Antibody binding to an aminoacyl-tRNA synthetase anticodon-binding domain protein

The target is an aminoacyl-tRNA synthetase class I anticodon-binding domain-containing protein from Pseudomonadota.

Target sequence: MVLSCDSLFADKINYDEASAGKFLKNEIISPLEDVVDSLRESDWNQESISEALKSVCEKHEIGFGKIGQPIRIAVTGGTQSPSIDQTLILLDQETVVDRIDAAIEYIKENSNEET

Starting antibody Fv, numbered sequentially along each chain: VH: QVQLVQSGAEVKKPGSSVKVSCKASGGTFKSEYDSWVRQAPGQGLEWMGWIAPSVGKTNYAQKFQGRVIITADESSNTAYMELNSLKSEDTAVYYCAKGYYRLTSLGTISSPGWFHIWGQGTMVTVSS VL: DIVLTQTPLSLPVSLGDQASISCRSSQSLVDSYGHNYLHWYLQKPGQSPKLLIYKASNRASGVPDRFSGSGSGTDFTLKISRVEAEDLGVYFCSQTFNIKSITFGAGTKLELK

In silico complex, binder last:
Amino acid sequence: MVLSCDSLFADKINYDEASAGKFLKNEIISPLEDVVDSLRESDWNQESISEALKSVCEKHEIGFGKIGQPIRIAVTGGTQSPSIDQTLILLDQETVVDRIDAAIEYIKENSNEET
Amino acid sequence: QVQLVQSGAEVKKPGSSVKVSCKASGGTFKSEYDSWVRQAPGQGLEWMGWIAPSVGKTNYAQKFQGRVIITADESSNTAYMELNSLKSEDTAVYYCAKGYYRLTSLGTISSPGWFHIWGQGTMVTVSS
Amino acid sequence: DIVLTQTPLSLPVSLGDQASISCRSSQSLVDSYGHNYLHWYLQKPGQSPKLLIYKASNRASGVPDRFSGSGSGTDFTLKISRVEAEDLGVYFCSQTFNIKSITFGAGTKLELK
Repeated sequence: MVLSCDSLFADKINYDEASAGKFLKNEIISPLEDVVDSLRESDWNQESISEALKSVCEKHEIGFGKIGQPIRIAVTGGTQSPSIDQTLILLDQETVVDRIDAAIEYIKENSNEET
Repeated sequence: QVQLVQSGAEVKKPGSSVKVSCKASGGTFKSEYDSWVRQAPGQGLEWMGWIAPSVGKTNYAQKFQGRVIITADESSNTAYMELNSLKSEDTAVYYCAKGYYRLTSLGTISSPGWFHIWGQGTMVTVSS
Repeated sequence: DIVLTQTPLSLPVSLGDQASISCRSSQSLVDSYGHNYLHWYLQKPGQSPKLLIYKASNRASGVPDRFSGSGSGTDFTLKISRVEAEDLGVYFCSQTFNIKSITFGAGTKLELK
């Protein structure tokens, strides 16, 4: 299924506050930093993106759902989109990386307040 | 895909200066720095410094502080390394390389990157 | 400066051998998020260095799976499971943990017996 038109063309993403509060937590910083690094080195197609994400999940011993919602929020602002690999391929590689980096910064800026 | 193309070989006399260029072609990521690394004949790799143009910051290895000037022209995607007061010991191949970086919430550089792309190298020979 | 010590400095092999190269750091290279900022490069004769492994264990794009990196903190290893002729050259480890003072190991020359 297709992303909303707003998220496909936006320069900056506004997060759904409830979703960000639930999923953009300190515990996901390390996995997300590995996601950024892996996606920077990846060929930009669905198979390569899916394999990169799977590798990060295996390394961190986490289920795919643990990174899926944070990534979806990072790139779209919410939790409603097609599968993550289908969602990411609709965007430029640099855009995806920049949006995930911004979400990592968001988590870091808020982390000393939440726990 | 990014490629780094460096200016051609140079022969210099002791006491002079050299300026090597490094032009990036293709797309680049916003958070990249341009680094310079040299290799004397038969020797290992020696980092000289880097520039991060998007944040206006440079750092030089202590050995080269005061002799090296690293600059960039963002409009042409070209970085430059100038080495002054050349000595025969400066005879080496000079490489440019790009690395990634990330900024902390305080605006400092963190998550230091590896050199994912290297130029072809520029031989600089210093002889009388 | 963070000193990287590679061993051995010369590693003679036959094609098909397993090869193992060590890099030891004078300081820990792991950050508070568990990432190790130790990288491996190969420089083939007459060529510029090429990235093989980043952050201790991640293969760069296009690097064959016979290359693997491991280690954490101060001790790191690069392994080649079956050496091929195209693998010959000098291997360097490098750290970017201190991006203000990037350093390299002295190199390990992988060469035929």

Every structure and every effect described here comes from computational prediction, and none has been measured.

Step 1. What heavy-chain Lys30Arg does, basically, is leave predicted binding as it was. This CDR-H1 position makes a backbone hydrogen bond to target Glu94 with either side chain, and arginine adds a salt bridge to target Asp98. The added charge pair brings no clear benefit, so the starting design remains the running best.

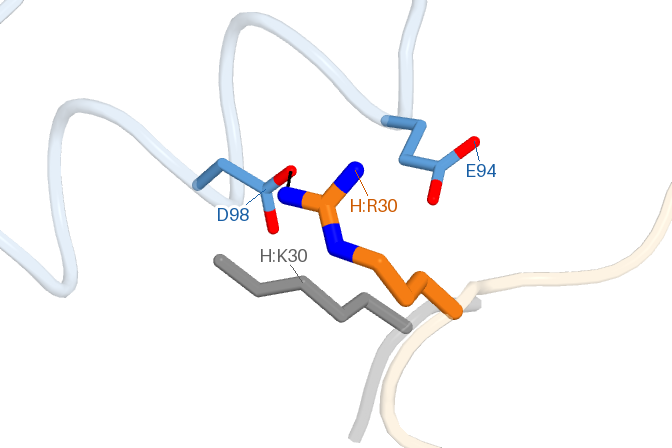
Heavy-chain Lys30Arg near target Glu94 and Asp98, with the old side chain in gray, the new one in orange and target residues in blue. The close-ups each come from a single predicted structure, whose polar contacts are dashed; only those that persist from model to model count as bonds in the text.

Step 2. With heavy-chain Arg102Tyr/Thr104Lys, the binder's predicted hold on the target loosens sharply. In the running best, Arg102 of CDR-H3 lies against target Glu33 and Asp101 and forms salt bridges with Asp37 and Asp101, while heavy-chain Thr104 only grazes target Glu105. The variant cannot be placed reliably on the target, so its contacts are unknown. Removing a positive charge from among these acids is a plausible cause, but the effects of the two mutations cannot be separated. Neither is kept.

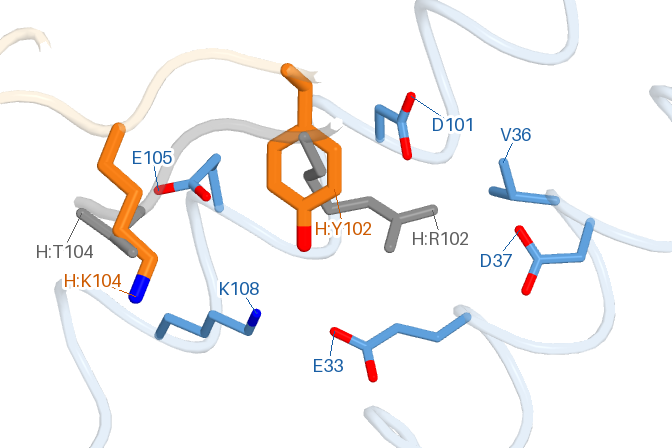
Heavy-chain Arg102Tyr/Thr104Lys laid onto the earlier design's pose, with target Glu33, Val36, Asp37, Asp101, Glu105 and Lys108.

Step 3. I'd call light-chain His35Asp a loser for predicted binding. The histidine, in CDR-L1, rests against target Ser30 and Glu33 and hydrogen-bonds to Glu33 and Asp34. Aspartate gives up these contacts and sets a negative charge beside target Glu33, which probably repels it. The heavy chain gains a few contacts, but its Arg102 loses the salt bridge to target Asp37 and its Trp114 loses a hydrogen bond to target Glu41. Histidine stays.

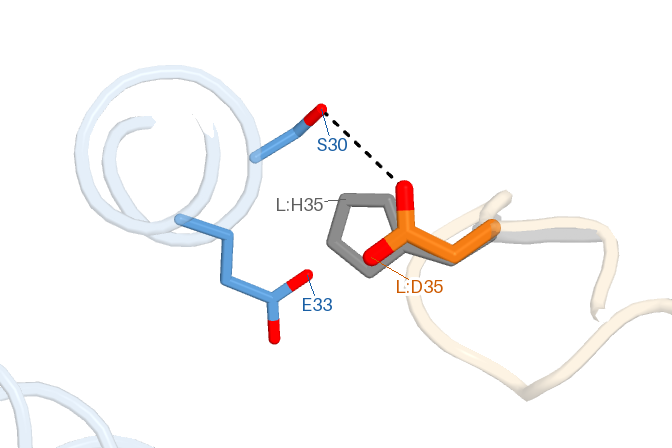
Light-chain His35Asp with target Ser30 and Glu33, the old binder laid onto the new pose.

Step 4. With heavy-chain Ser105Thr, the modelled binder appears to bind the target about as tightly as the running best. Serine at this CDR-H3 position sits against target Glu109, and threonine keeps that contact while adding a hydrogen bond to it. The bond may gain little because both partners could otherwise bond to water. The mutation is not carried forward.

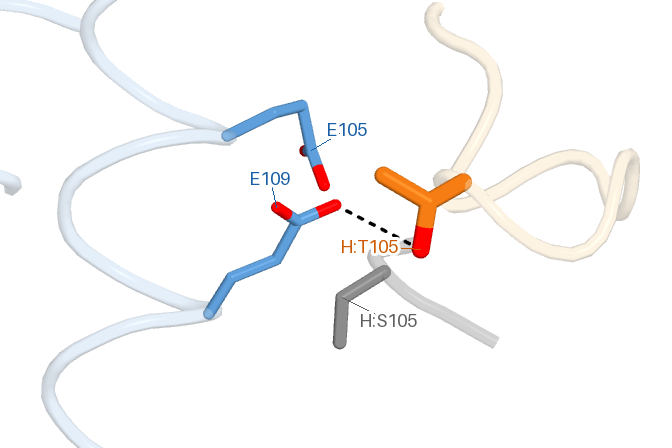
Heavy-chain Ser105Thr with target Glu105 and Glu109.

Step 5. When introduced into this binder, light-chain Lys55His is predicted to impair binding. The CDR-L2 lysine forms salt bridges with target Asp34 and Asp37, which lie about a helical turn apart. Histidine, shorter and mostly uncharged, only brushes Asp37, and light-chain His35 also loses its packing against target Ser30 and its hydrogen bond to Glu33. The lost charge pairing is the likely cost, and lysine is retained.

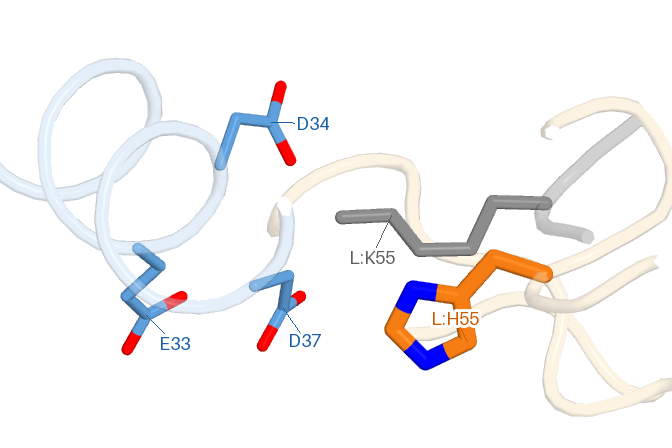
Light-chain Lys55His with target Glu33, Asp34 and Asp37.

Step 6. What heavy-chain Tyr100Pro does is leave computed binding roughly where it was. Tyrosine and proline at this CDR-H3 position both lean on target Arg40. With proline, heavy-chain His116 also packs against and hydrogen-bonds to target Glu41, and light-chain His35 bonds to the backbone of target Ser30. The aromatic ring seems dispensable, although these adjustments may be compensating for its loss. The running best keeps tyrosine.

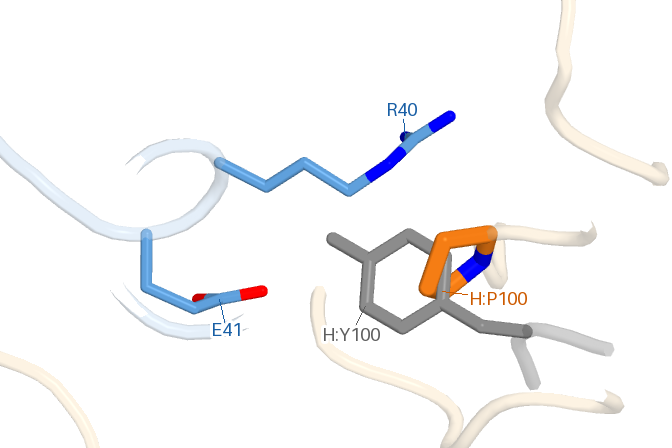
Heavy-chain Tyr100Pro with target Arg40 and Glu41.

Step 7. With light-chain Tyr33Arg/Tyr54Arg, the modelled hold on the target becomes far looser. Tyr33, in CDR-L1, lies against target Ile29 and Lys108 and makes a backbone hydrogen bond to Ser30. Arginine there keeps the Ile29 contact and pairs with target Glu33, but loses the Ser30 bond and brings positive charge close to Lys108. In the framework, light-chain Tyr54 rests on target Glu41, and its replacement forms salt bridges with target Asp37 and Glu41 and a hydrogen bond to Ser38. Meanwhile, light-chain His35 loses its bond to target Asp34. Lost aromatic packing and repulsion may outweigh the new salt bridges, though neither mutation can be blamed individually. Both are dropped.

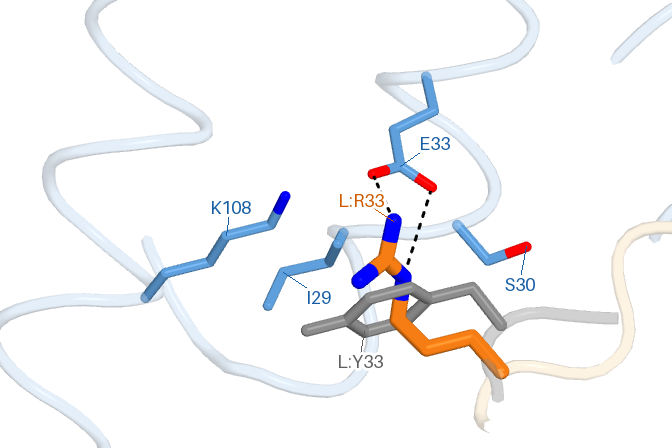
Light-chain Tyr33Arg with target Ile29, Ser30, Glu33 and Lys108.

Step 8. I'd call the pair heavy-chain Tyr100Glu/light-chain Ala60Gln a big loser for predicted binding. Beforehand, the tyrosine contacts target Arg40, and the alanine, in CDR-L2, hardly reaches target Glu41. No dependable arrangement of the complex emerges for the variant, so there are no new contacts to explain the result. Since proline is tolerated at heavy-chain position 100, losing the ring is unlikely to be the whole cause. An added acid near an acidic surface could be responsible, as could the larger glutamine. The running best is unchanged.

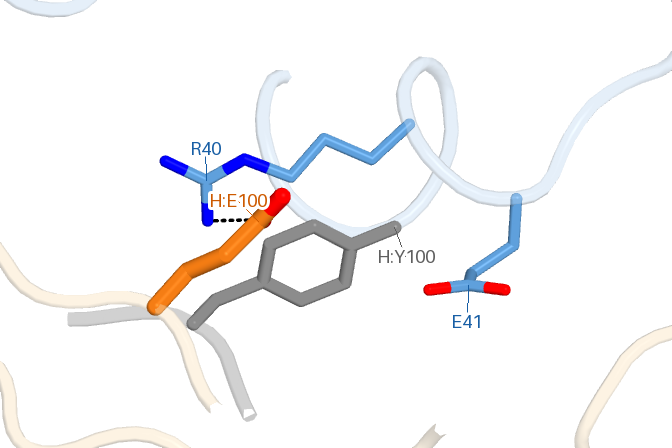
Heavy-chain Tyr100Glu with target Arg40 and Glu41.

Step 9. With light-chain Lys55Asn, the binder is predicted to bind the target much less tightly. The salt bridges to target Asp34 and Asp37 give way to a hydrogen bond to Asp37. Together with step 5, this suggests that the position needs a long, positively charged side chain, although the contacts do not explain why asparagine costs more than histidine. Lysine again stays.

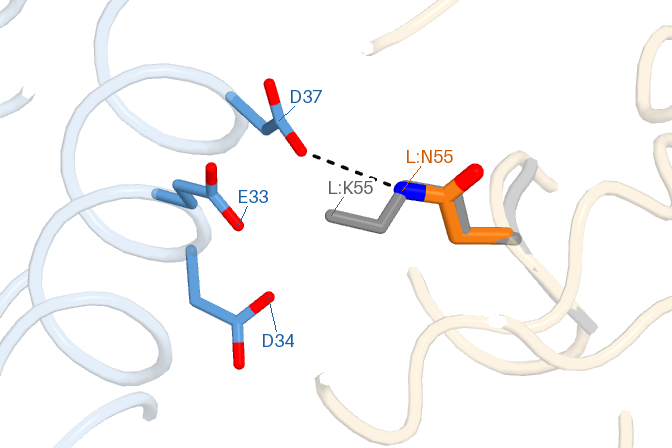
Light-chain Lys55Asn with target Glu33, Asp34 and Asp37.

Step 10. When introduced together, heavy-chain Lys30Arg/Leu103Gly improve predicted binding. Arg30 keeps the backbone bond to target Glu94 and adds the salt bridge to Asp98, as in step 1. Position 103, in CDR-H3, only skims target Glu105 as either leucine or glycine, but nearby heavy-chain Tyr101 gains a backbone hydrogen bond to target Arg40. Because Lys30Arg alone is neutral, the gain points to Leu103Gly, either by itself or in cooperation with the arginine. Glycine's flexibility may let the loop settle more favorably. This variant becomes the running best.

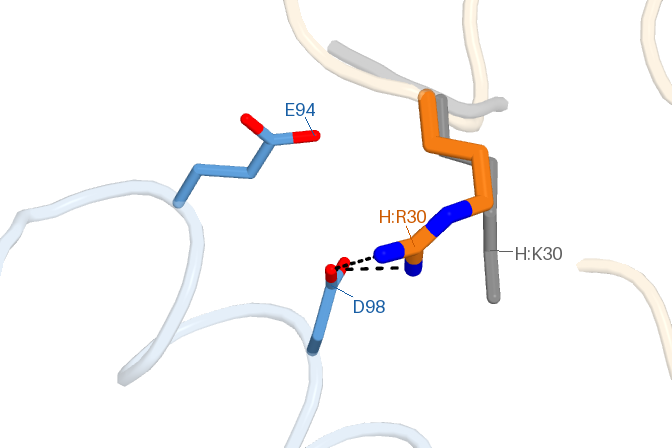
Heavy-chain Lys30Arg with target Glu94 and Asp98.

Step 11. What heavy-chain Ser31Lys does, basically, is boost predicted binding. The CDR-H1 serine makes only glancing contact with target Arg40, whereas lysine reaches target Asp101, lies against it and forms a salt bridge. Heavy-chain Gly103 gains a backbone hydrogen bond to the same aspartate, and heavy-chain Arg102 now contacts target Val36. The lysine probably helps both by matching the acid and by steadying the neighboring loop. It joins the running best.

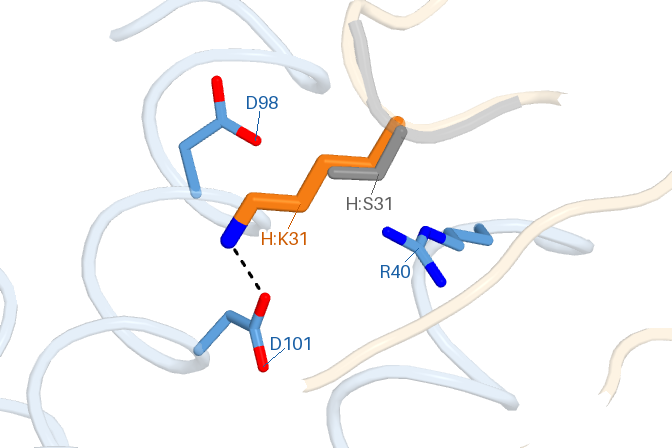
Heavy-chain Ser31Lys with target Arg40, Asp98 and Asp101.

Step 12. With heavy-chain Lys31Thr, the computed hold on the target loosens. Threonine hydrogen-bonds to target Arg40 but gives up the packing and salt bridge with Asp101. Heavy-chain Gly103 also loses its bond to that aspartate, and heavy-chain Arg102 loses a salt bridge to target Glu33. Serine and threonine both fall short of lysine here, which suggests that reach and charge matter more than a hydroxyl group. The running best keeps lysine.

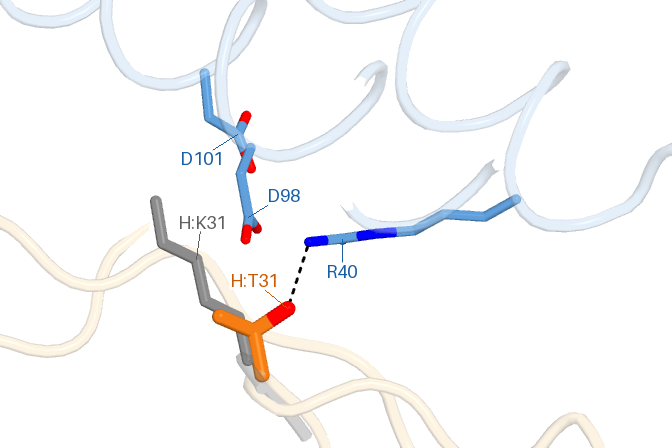
Heavy-chain Lys31Thr with target Arg40, Asp98 and Asp101.

Step 13. I'd call heavy-chain Ser105Tyr neutral for predicted binding. In the current running best, this serine is only marginally in touch with target Glu105, and tyrosine finds no lasting contact with the target. As in step 4, the position seems to contribute little, and the mutation is left behind.

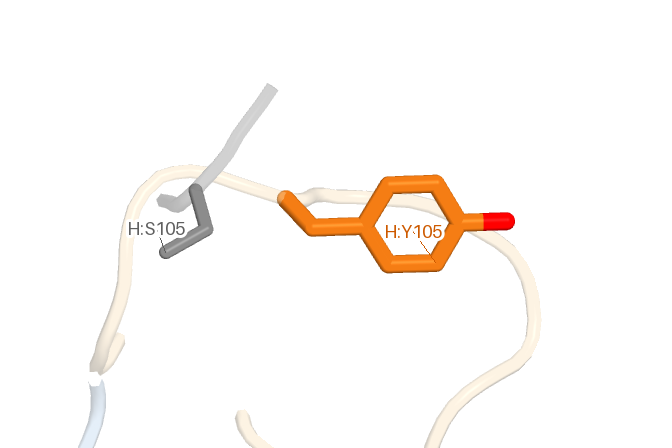
Heavy-chain Ser105Tyr, the old binder laid onto the new pose, with no target residue close enough to be drawn.

Step 14. With light-chain Asn58Trp, the modelled binder appears to bind the target more tightly. The CDR-L2 asparagine scarcely reaches target Lys59, while tryptophan lies across target Asp34, Ser55, Val56 and Lys59. Its broad ring probably helps by covering surface that the smaller residue leaves exposed, including the valine and the hydrocarbon portion of the lysine. The mutation is kept.

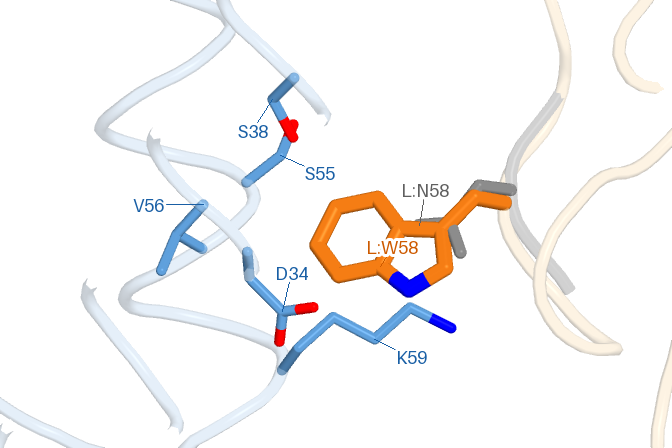
Light-chain Asn58Trp with target Asp34, Ser38, Ser55, Val56 and Lys59.

The best design overall carries heavy-chain Lys30Arg/Ser31Lys/Leu103Gly and light-chain Asn58Trp. It is predicted to bind far better than the starting design, and its interface is modelled with confidence.

Final sequence: VH: QVQLVQSGAEVKKPGSSVKVSCKASGGTFRKEYDSWVRQAPGQGLEWMGWIAPSVGKTNYAQKFQGRVIITADESSNTAYMELNSLKSEDTAVYYCAKGYYRGTSLGTISSPGWFHIWGQGTMVTVSS VL: DIVLTQTPLSLPVSLGDQASISCRSSQSLVDSYGHNYLHWYLQKPGQSPKLLIYKASWRASGVPDRFSGSGSGTDFTLKISRVEAEDLGVYFCSQTFNIKSITFGAGTKLELK

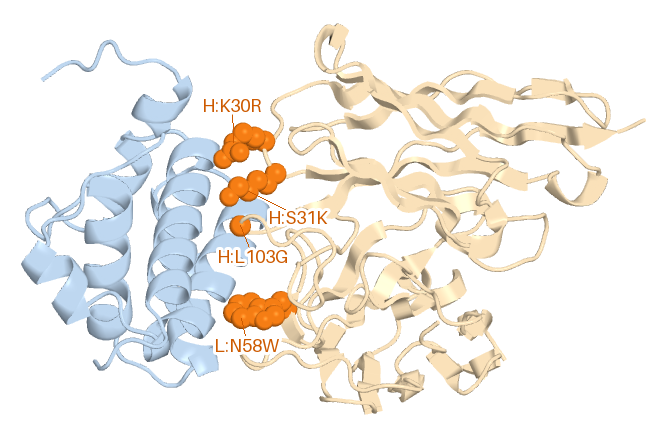
The whole final complex, with the target in pale blue, the binder in pale orange and the side chains that differ from the start as orange spheres.

Against this acidic, helical surface, the predictions favor long, positively charged side chains at particular sites. Light-chain Lys55 pairs with target Asp34 and Asp37, and heavy-chain Lys31 with target Asp101. Heavy-chain Arg102 pairs with target Glu33 and Asp37 in the final complex, though it is never mutated alone. At heavy-chain position 30, lysine and arginine do about equally well when compared directly.

Around these charges, the predictions favor a large aromatic residue at light-chain position 58, against target Val56 and Lys59, and a hydrogen-bonding histidine at light-chain position 35, facing target Glu33 and Asp34. They also favor glycine at heavy-chain position 103, at least alongside Arg30, with CDR-H3 making backbone bonds to target Arg40 and Asp101. Light-chain Tyr33 and Tyr54 supply further packing, as do the untested heavy-chain Phe29 and Trp114, while heavy-chain position 105 tolerates variation.

The predictions argue against placing an acid beside target Glu33, swapping the lysines at light-chain position 55 or heavy-chain position 31 for shorter neutral residues, and trading both light-chain interface tyrosines for arginine. Even on an acidic target, a new salt bridge has to be weighed against the contacts it displaces.